# A helical minibinder against an NYN domain protein

The target is an NYN domain-containing protein from Enhygromyxa salina, possibly a single domain of it. Its site is largely helical, with exposed hydrophobic side chains flanked by basic residues and loops.

Target sequence: MVETIRLRTIDDVVLAFLEPNVDLGRDLPRWYAAMNQPGIRKTLVLAVGPVISEPDRRRLTVGLIKERALRMVVVTNDRHNLRLVAMFSYLGVEVATFDWAGLEQAARSVAAQPEHVPLLVRVALQLRAASAAAG

The starting binder, 92 residues long, meets the site mainly through two helices.

Starting sequence: MFRLLRNTKGLSHKERIEAEFELLREIFEEIVDVFADAMRYLKKKLYKNGSKLSKKERERIIRKMKNLRKDFKFMVKEFYEEYEEIEKKAKQ

The two are predicted to dock like this:
Amino acid sequence: MVETIRLRTIDDVVLAFLEPNVDLGRDLPRWYAAMNQPGIRKTLVLAVGPVISEPDRRRLTVGLIKERALRMVVVTNDRHNLRLVAMFSYLGVEVATFDWAGLEQAARSVAAQPEHVPLLVRVALQLRAASAAAG
Amino acid sequence: MFRLLRNTKGLSHKERIEAEFELLREIFEEIVDVFADAMRYLKKKLYKNGSKLSKKERERIIRKMKNLRKDFKFMVKEFYEEYEEIEKKAKQ
Repeated sequence: MVETIRLRTIDDVVLAFLEPNVDLGRDLPRWYAAMNQPGIRKTLVLAVGPVISEPDRRRLTVGLIKERALRMVVVTNDRHNLRLVAMFSYLGVEVATFDWAGLEQAARSVAAQPEHVPLLVRVALQLRAASAAAG
Repeated sequence: MFRLLRNTKGLSHKERIEAEFELLREIFEEIVDVFADAMRYLKKKLYKNGSKLSKKERERIIRKMKNLRKDFKFMVKEFYEEYEEIEKKAKQ
């Protein structure tokens, strides 16, 4: 079994590490279910390489984020991911981007409380490390 | 497409170059698709609510459409530059 989206929920934040270079479609329902949980207000999206999904699936993801009025924060250094995310703001998504060097700032932007920032950073790095190990 | 890039281990120089072109093409196609979606969304807001929008609100949407076109044009320029860089690698 190969995960394409690694998920973790911390308070009102769903962390989603999106594997590069694979079709995410199989794991999208799990991400949607997590984001639909009562009390979820943000999704912290983590990526190390280009992430592309089918247009219909991308539209469903954007649609859910807008319907739930979630704040989307994306951590990536990949310029193609950054270009794609820049377009999401034109689609009405509340979105901000950070590179991996700014992971702490990204965590601060979604943390329900300041003391949760170290946990968010640690979990984000753990998800990235798990992806690299599975690689 | 992305599966090809995921399996770059053991690829020749020529095969790696071909994979880079394929990835660039797929990314560009997705950006074009999202651009079309965003323009459609903004046009729908403008026309669906046109008679009920204030002049200021209408102008804001038009400005967003203009900025979206500007951003897209810049991205297209960057894609051409990346294409040229891959061509240079191919000749090495």

All structures and binding outcomes here are computed predictions, not measurements. Each step modifies the incumbent, the best design so far. Residues belong to the binder unless marked as the target's.

## The middle of the interface

Relative to the starting design, D37W, L42F and K64W greatly weaken the predicted association. In the first helix, D37 forms salt bridges with target R58 and R59, while L42 and the second helix's K64 only graze target Y90. The variant has no reliable modelled placement, so lost charge cannot be distinguished from added bulk as the cause.

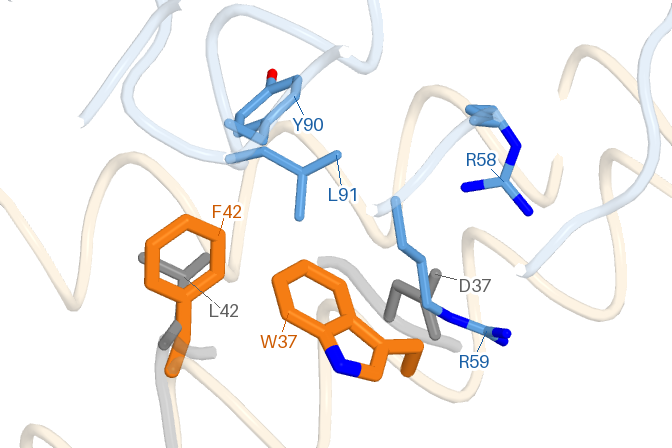
D37W and L42F, overlaid on the earlier pose near target R58, R59, Y90 and L91, with old side chains gray, new ones orange and target residues blue. Dashes in these pictures mark polar contacts in a single prediction; a bond that most other predictions lack is treated as absent in the text.

As a result of V34L, R63Q and N67D, predicted affinity increases, and this variant becomes the incumbent. V34 lies against target R58, L84 and M87; leucine trades L84 for F88, plausibly filling the hydrophobic patch better. Position 63 has no lasting contact either way, and D67 preserves the packing and backbone hydrogen bond of N67 with target Y90. The gain belongs to the set.

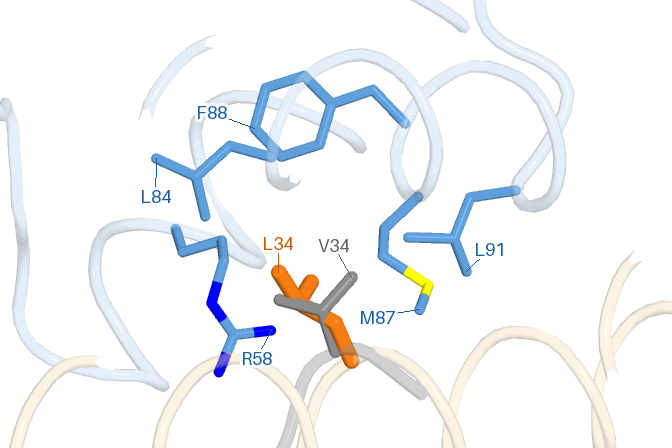
V34L with target R58, L84, M87, F88 and L91.

The predicted affinity conferred by I31W, D37L and D71V trails that of the incumbent by far. Tryptophan retains isoleucine's contacts with target R83 and M87, adding L84 and a hydrogen bond to the R83 backbone. L37 swaps salt bridges for packing. V71 cannot hydrogen-bond to target Y90 as aspartate does, and D67 loses its bond too, so a loosened hold on that tyrosine may contribute.

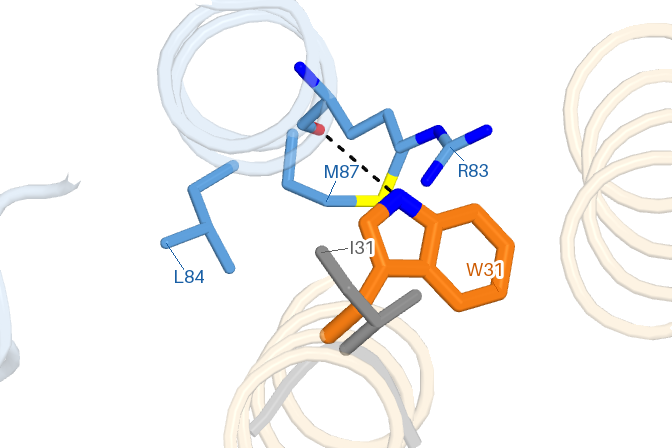
I31W with target R83, L84 and M87.

## The loops and the basic rim

The E30Q variant probably binds the target better, according to the model, and becomes the incumbent. Glutamate in this first-helix position forms a salt bridge with target R58. Glutamine keeps a hydrogen bond to R58 and adds bonds to the backbone of target V51 and S53. An amide can donate as well as accept hydrogen bonds, which likely suits this loop better than a carboxylate.

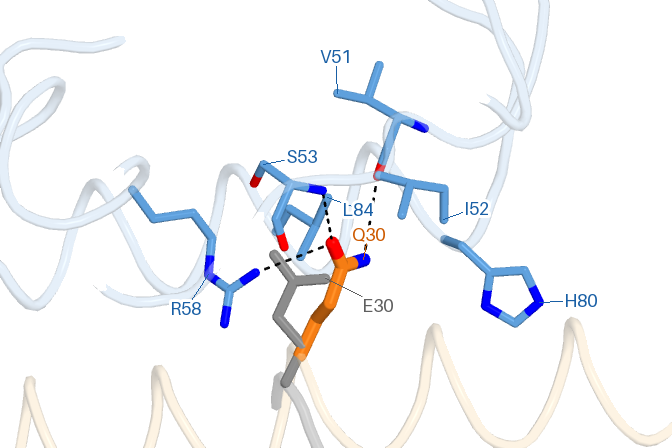
E30Q with target V51, I52, S53 and R58.

With E82R, predicted binding deteriorates relative to the incumbent. E82, in the second helix, pairs with target R79 and R83 and hydrogen-bonds to target H80. Arginine holds none of these contacts, and F79 also parts from target R83. This basic cluster apparently favors an acidic partner.

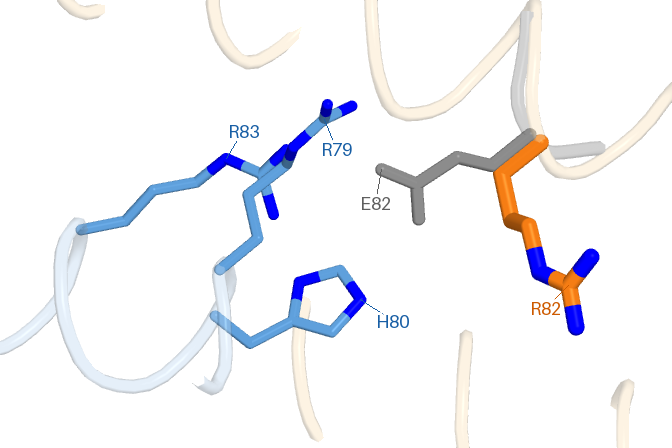
E82R with target R79, H80 and R83.

R6K, A38D and F79Y, applied together, yield a far looser predicted binder, which the model cannot place with confidence. In the incumbent, loop residue R6 touches target N21 and V22, A38 meets target L91, and F79 rests against target H80 and R83. Putting a charge beside a leucine is a plausible cost of A38D, though it is not tested alone.

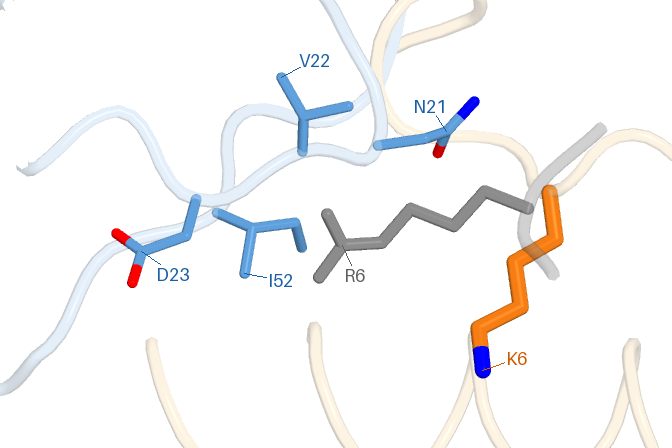
R6K, overlaid on the earlier pose, with target N21, V22, D23 and I52.

Relative to the incumbent, E26T leaves the predicted association essentially unaltered. Both side chains lean on target I52 from the first helix, suggesting that this contact needs no charge. E26 stays.

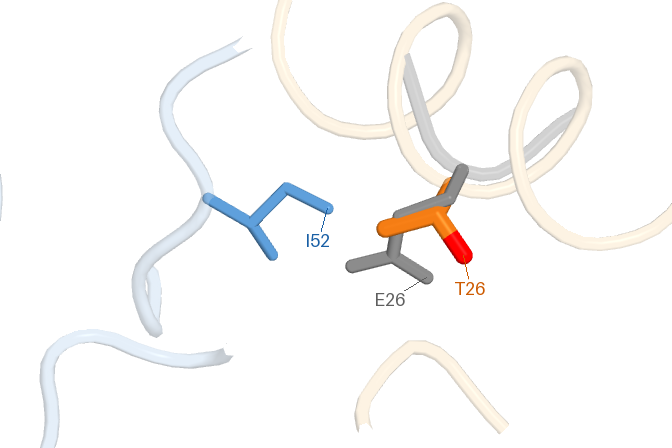
E26T with target I52.

## The first helix and the adjoining loop

As a result of Q30N, Y41E and M75Y, predicted affinity decreases sharply. Asparagine, one methylene shorter than glutamine, loses the hydrogen bonds to target V51, S53 and R58, presumably for lack of reach. E41 gains a salt bridge to target K66 but gives up tyrosine's contact with target L91. Y75 meets target R83 and M87 much as methionine does, so the first two replacements are likelier causes.

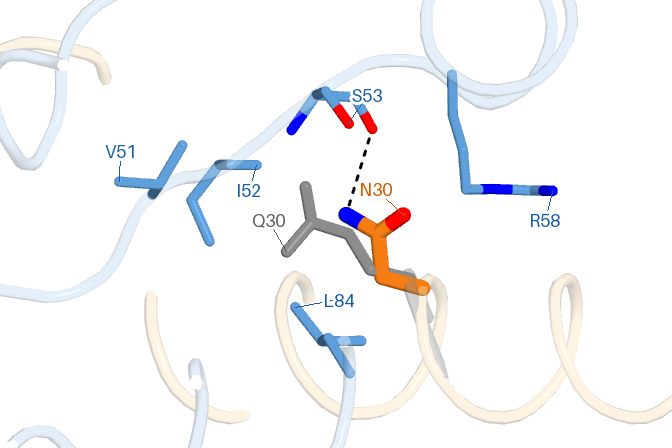
Q30N with target V51, I52, S53, R58 and L84.

The affinity expected from L34K, D37N and E82F falls far short of the incumbent's, and no dependable complex emerges. L34 now sits among target L84, M87 and F88, where a lysine charge would probably be poorly solvated. The other replacements remove acids that pair with target R59, R79 and R83, so several causes are possible.

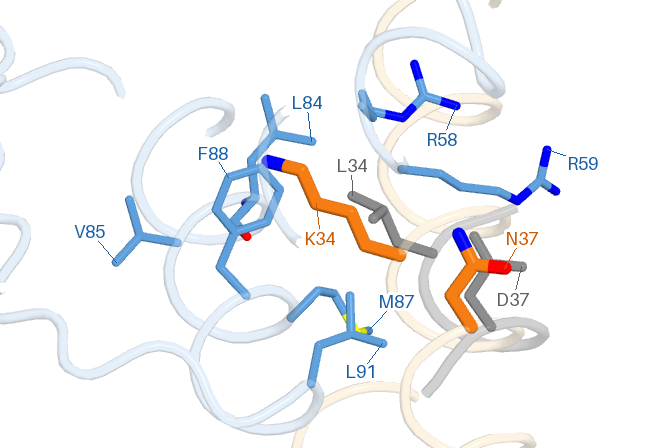
L34K and D37N, overlaid on the earlier pose, with target R58, R59, L84, M87 and F88.

The D37F variant is predicted to bind about equally, and D37 is retained. Phenylalanine exchanges the salt bridge to target R59 for packing against R59 and L91, while D33 picks up the pairing with R59. The acid at 37 thus seems dispensable, and its loss alone is unlikely to explain the earlier declines.

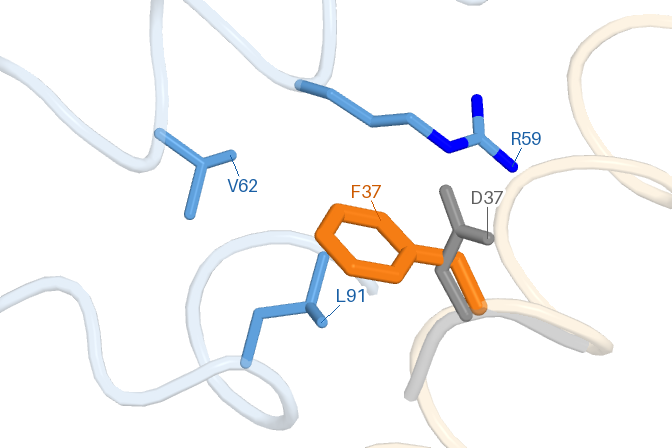
D37F with target R59, V62 and L91.

With R6F, predicted binding persists more or less unchanged, and the incumbent stands. Phenylalanine only brushes target N21 and V22, where arginine lies close. This outlying loop contact appears to contribute little.

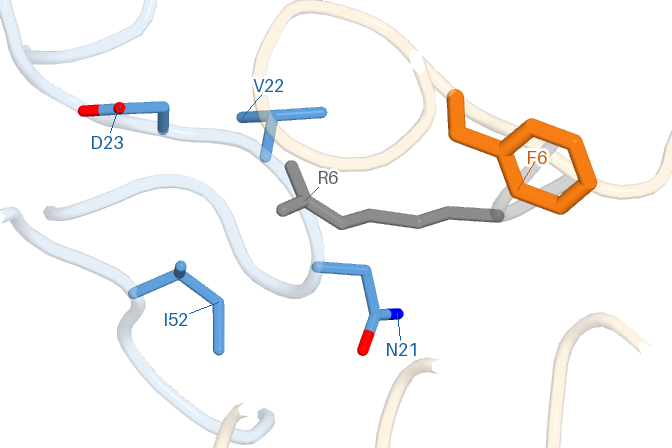
R6F with target N21, V22, D23 and I52.

## The paired helices

I31Q, K64M and E82S, applied to the incumbent, yield a much looser binder in the model. Glutamine hydrogen-bonds to the backbone of target H80 but abandons isoleucine's contacts with target L84 and M87. S82 offers a hydrogen bond to target R79 in place of glutamate's salt bridges. M64 makes fuller contact with target Y90 than lysine does, apparently too little to compensate.

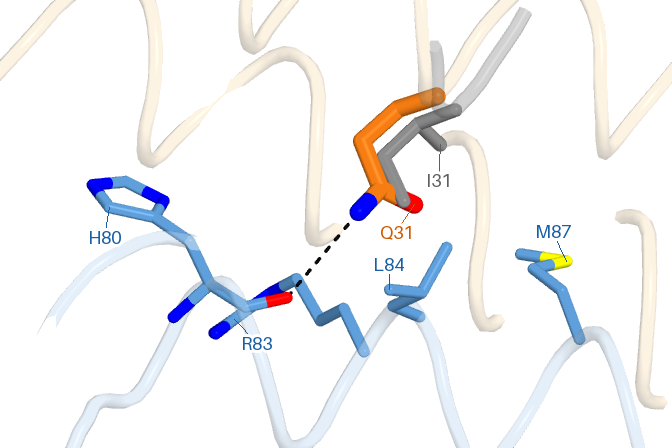
I31Q with target H80, R83, L84 and M87.

Relative to the incumbent, R6I, L23N and L68Y severely weaken the predicted association, leaving the binding geometry uncertain. L23 ordinarily touches target P50, and L68 lies against target M87 and Y90. Since position 6 tolerates phenylalanine, suspicion falls on added polarity at 23 or a bulkier, hydroxyl-bearing ring at 68.

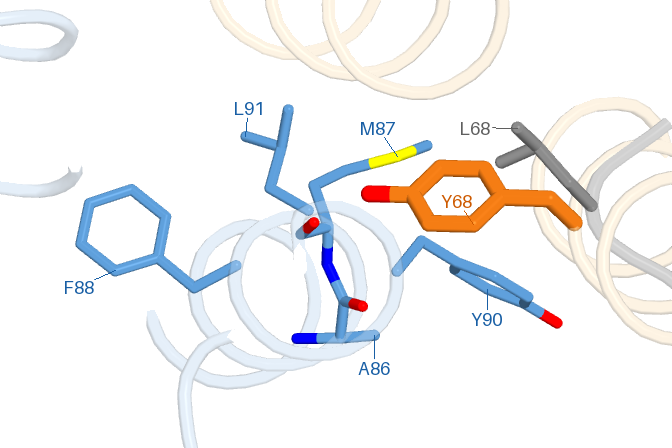
L68Y, overlaid on the earlier pose, with target A86, M87, F88, Y90 and L91.

As a result of Q30E, Y41I and D67M, computed affinity drops steeply. Glutamate recovers its salt bridge with target R58 but forfeits the bonds to the target loop backbone, reversing an earlier gain. Isoleucine loses tyrosine's hydrogen bond to target K66 and scarcely reaches target L91. M67 retains aspartate's contacts with target Y90, making it the least obvious cause.

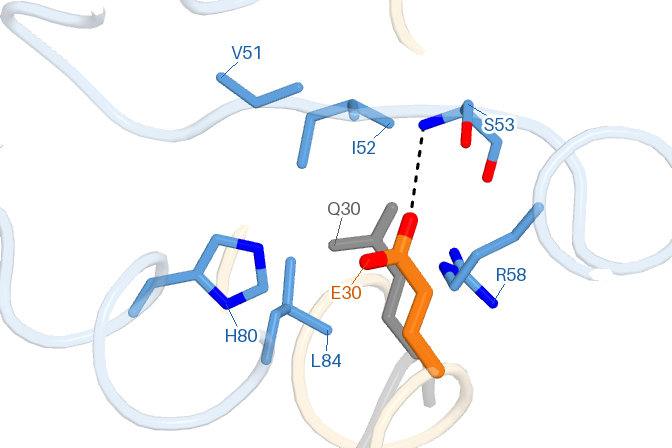
Q30E with target V51, I52, S53 and R58.

The predicted affinity conferred by Y41M, D67L and E82S trails the incumbent's. Methionine keeps tyrosine's contact with target L91 but not with K66. L67 still touches target Y90, without the backbone hydrogen bond, and S82 makes no lasting contact with the target's basic cluster. Every replacement costs a polar interaction, and their effects cannot be separated.

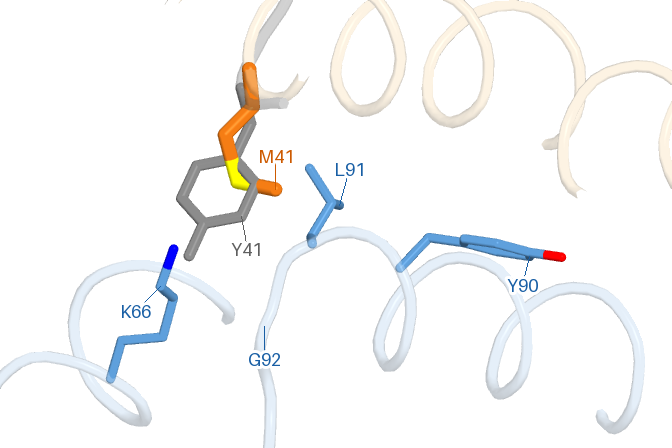
Y41M with target K66, Y90, L91 and G92.

The E78D variant probably binds about equally, by prediction, and is not carried forward. The shorter acid loses glutamate's packing against target R83 but preserves the salt bridge, suggesting that side-chain length matters little here.

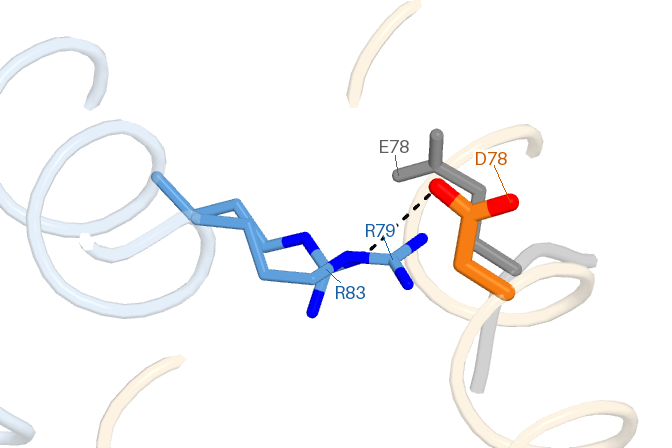
E78D with target R79 and R83.

## The whole interface

The best design carries V34L, R63Q, N67D and E30Q. It has a confidently modelled interface and is predicted to bind far better than the start.

Final sequence: MFRLLRNTKGLSHKERIEAEFELLREIFEQIVDLFADAMRYLKKKLYKNGSKLSKKERERIIQKMKDLRKDFKFMVKEFYEEYEEIEKKAKQ

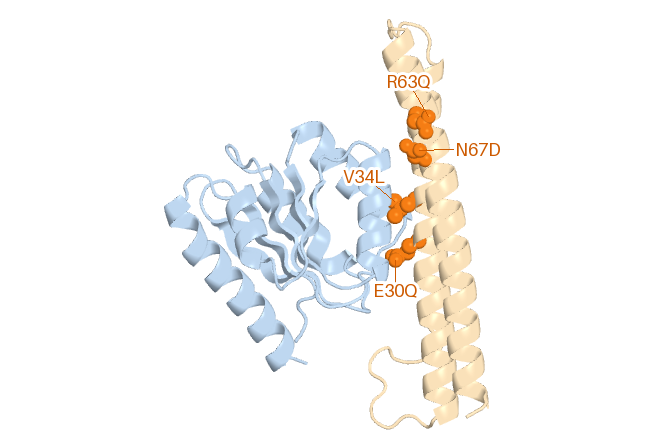
The final complex, with the target pale blue, the binder pale orange and side chains that differ from the start as orange spheres.

The predictions favor a hydrophobic center with specific polar contacts around it. The clearest preferences, each isolated by a single replacement, are glutamine over glutamate at 30, facing the target's V51–S53 backbone and R58, and glutamate over arginine at 82, facing target R79, H80 and R83.

Combined replacements more tentatively favor aliphatic I31, L34, A38 and L68 over the patch formed by target L84, M87, F88 and L91. They also support tyrosine at 41, spanning target K66 and L91, and aspartate at 71, hydrogen-bonding to target Y90. Positions 6, 26, 37 and 78 each accept an alternative with little predicted change.

The changes to avoid are a positive charge at 82 and, less certainly, a shorter amide at 30, polar or charged groups in the hydrophobic center, and larger rings at 31 or 68.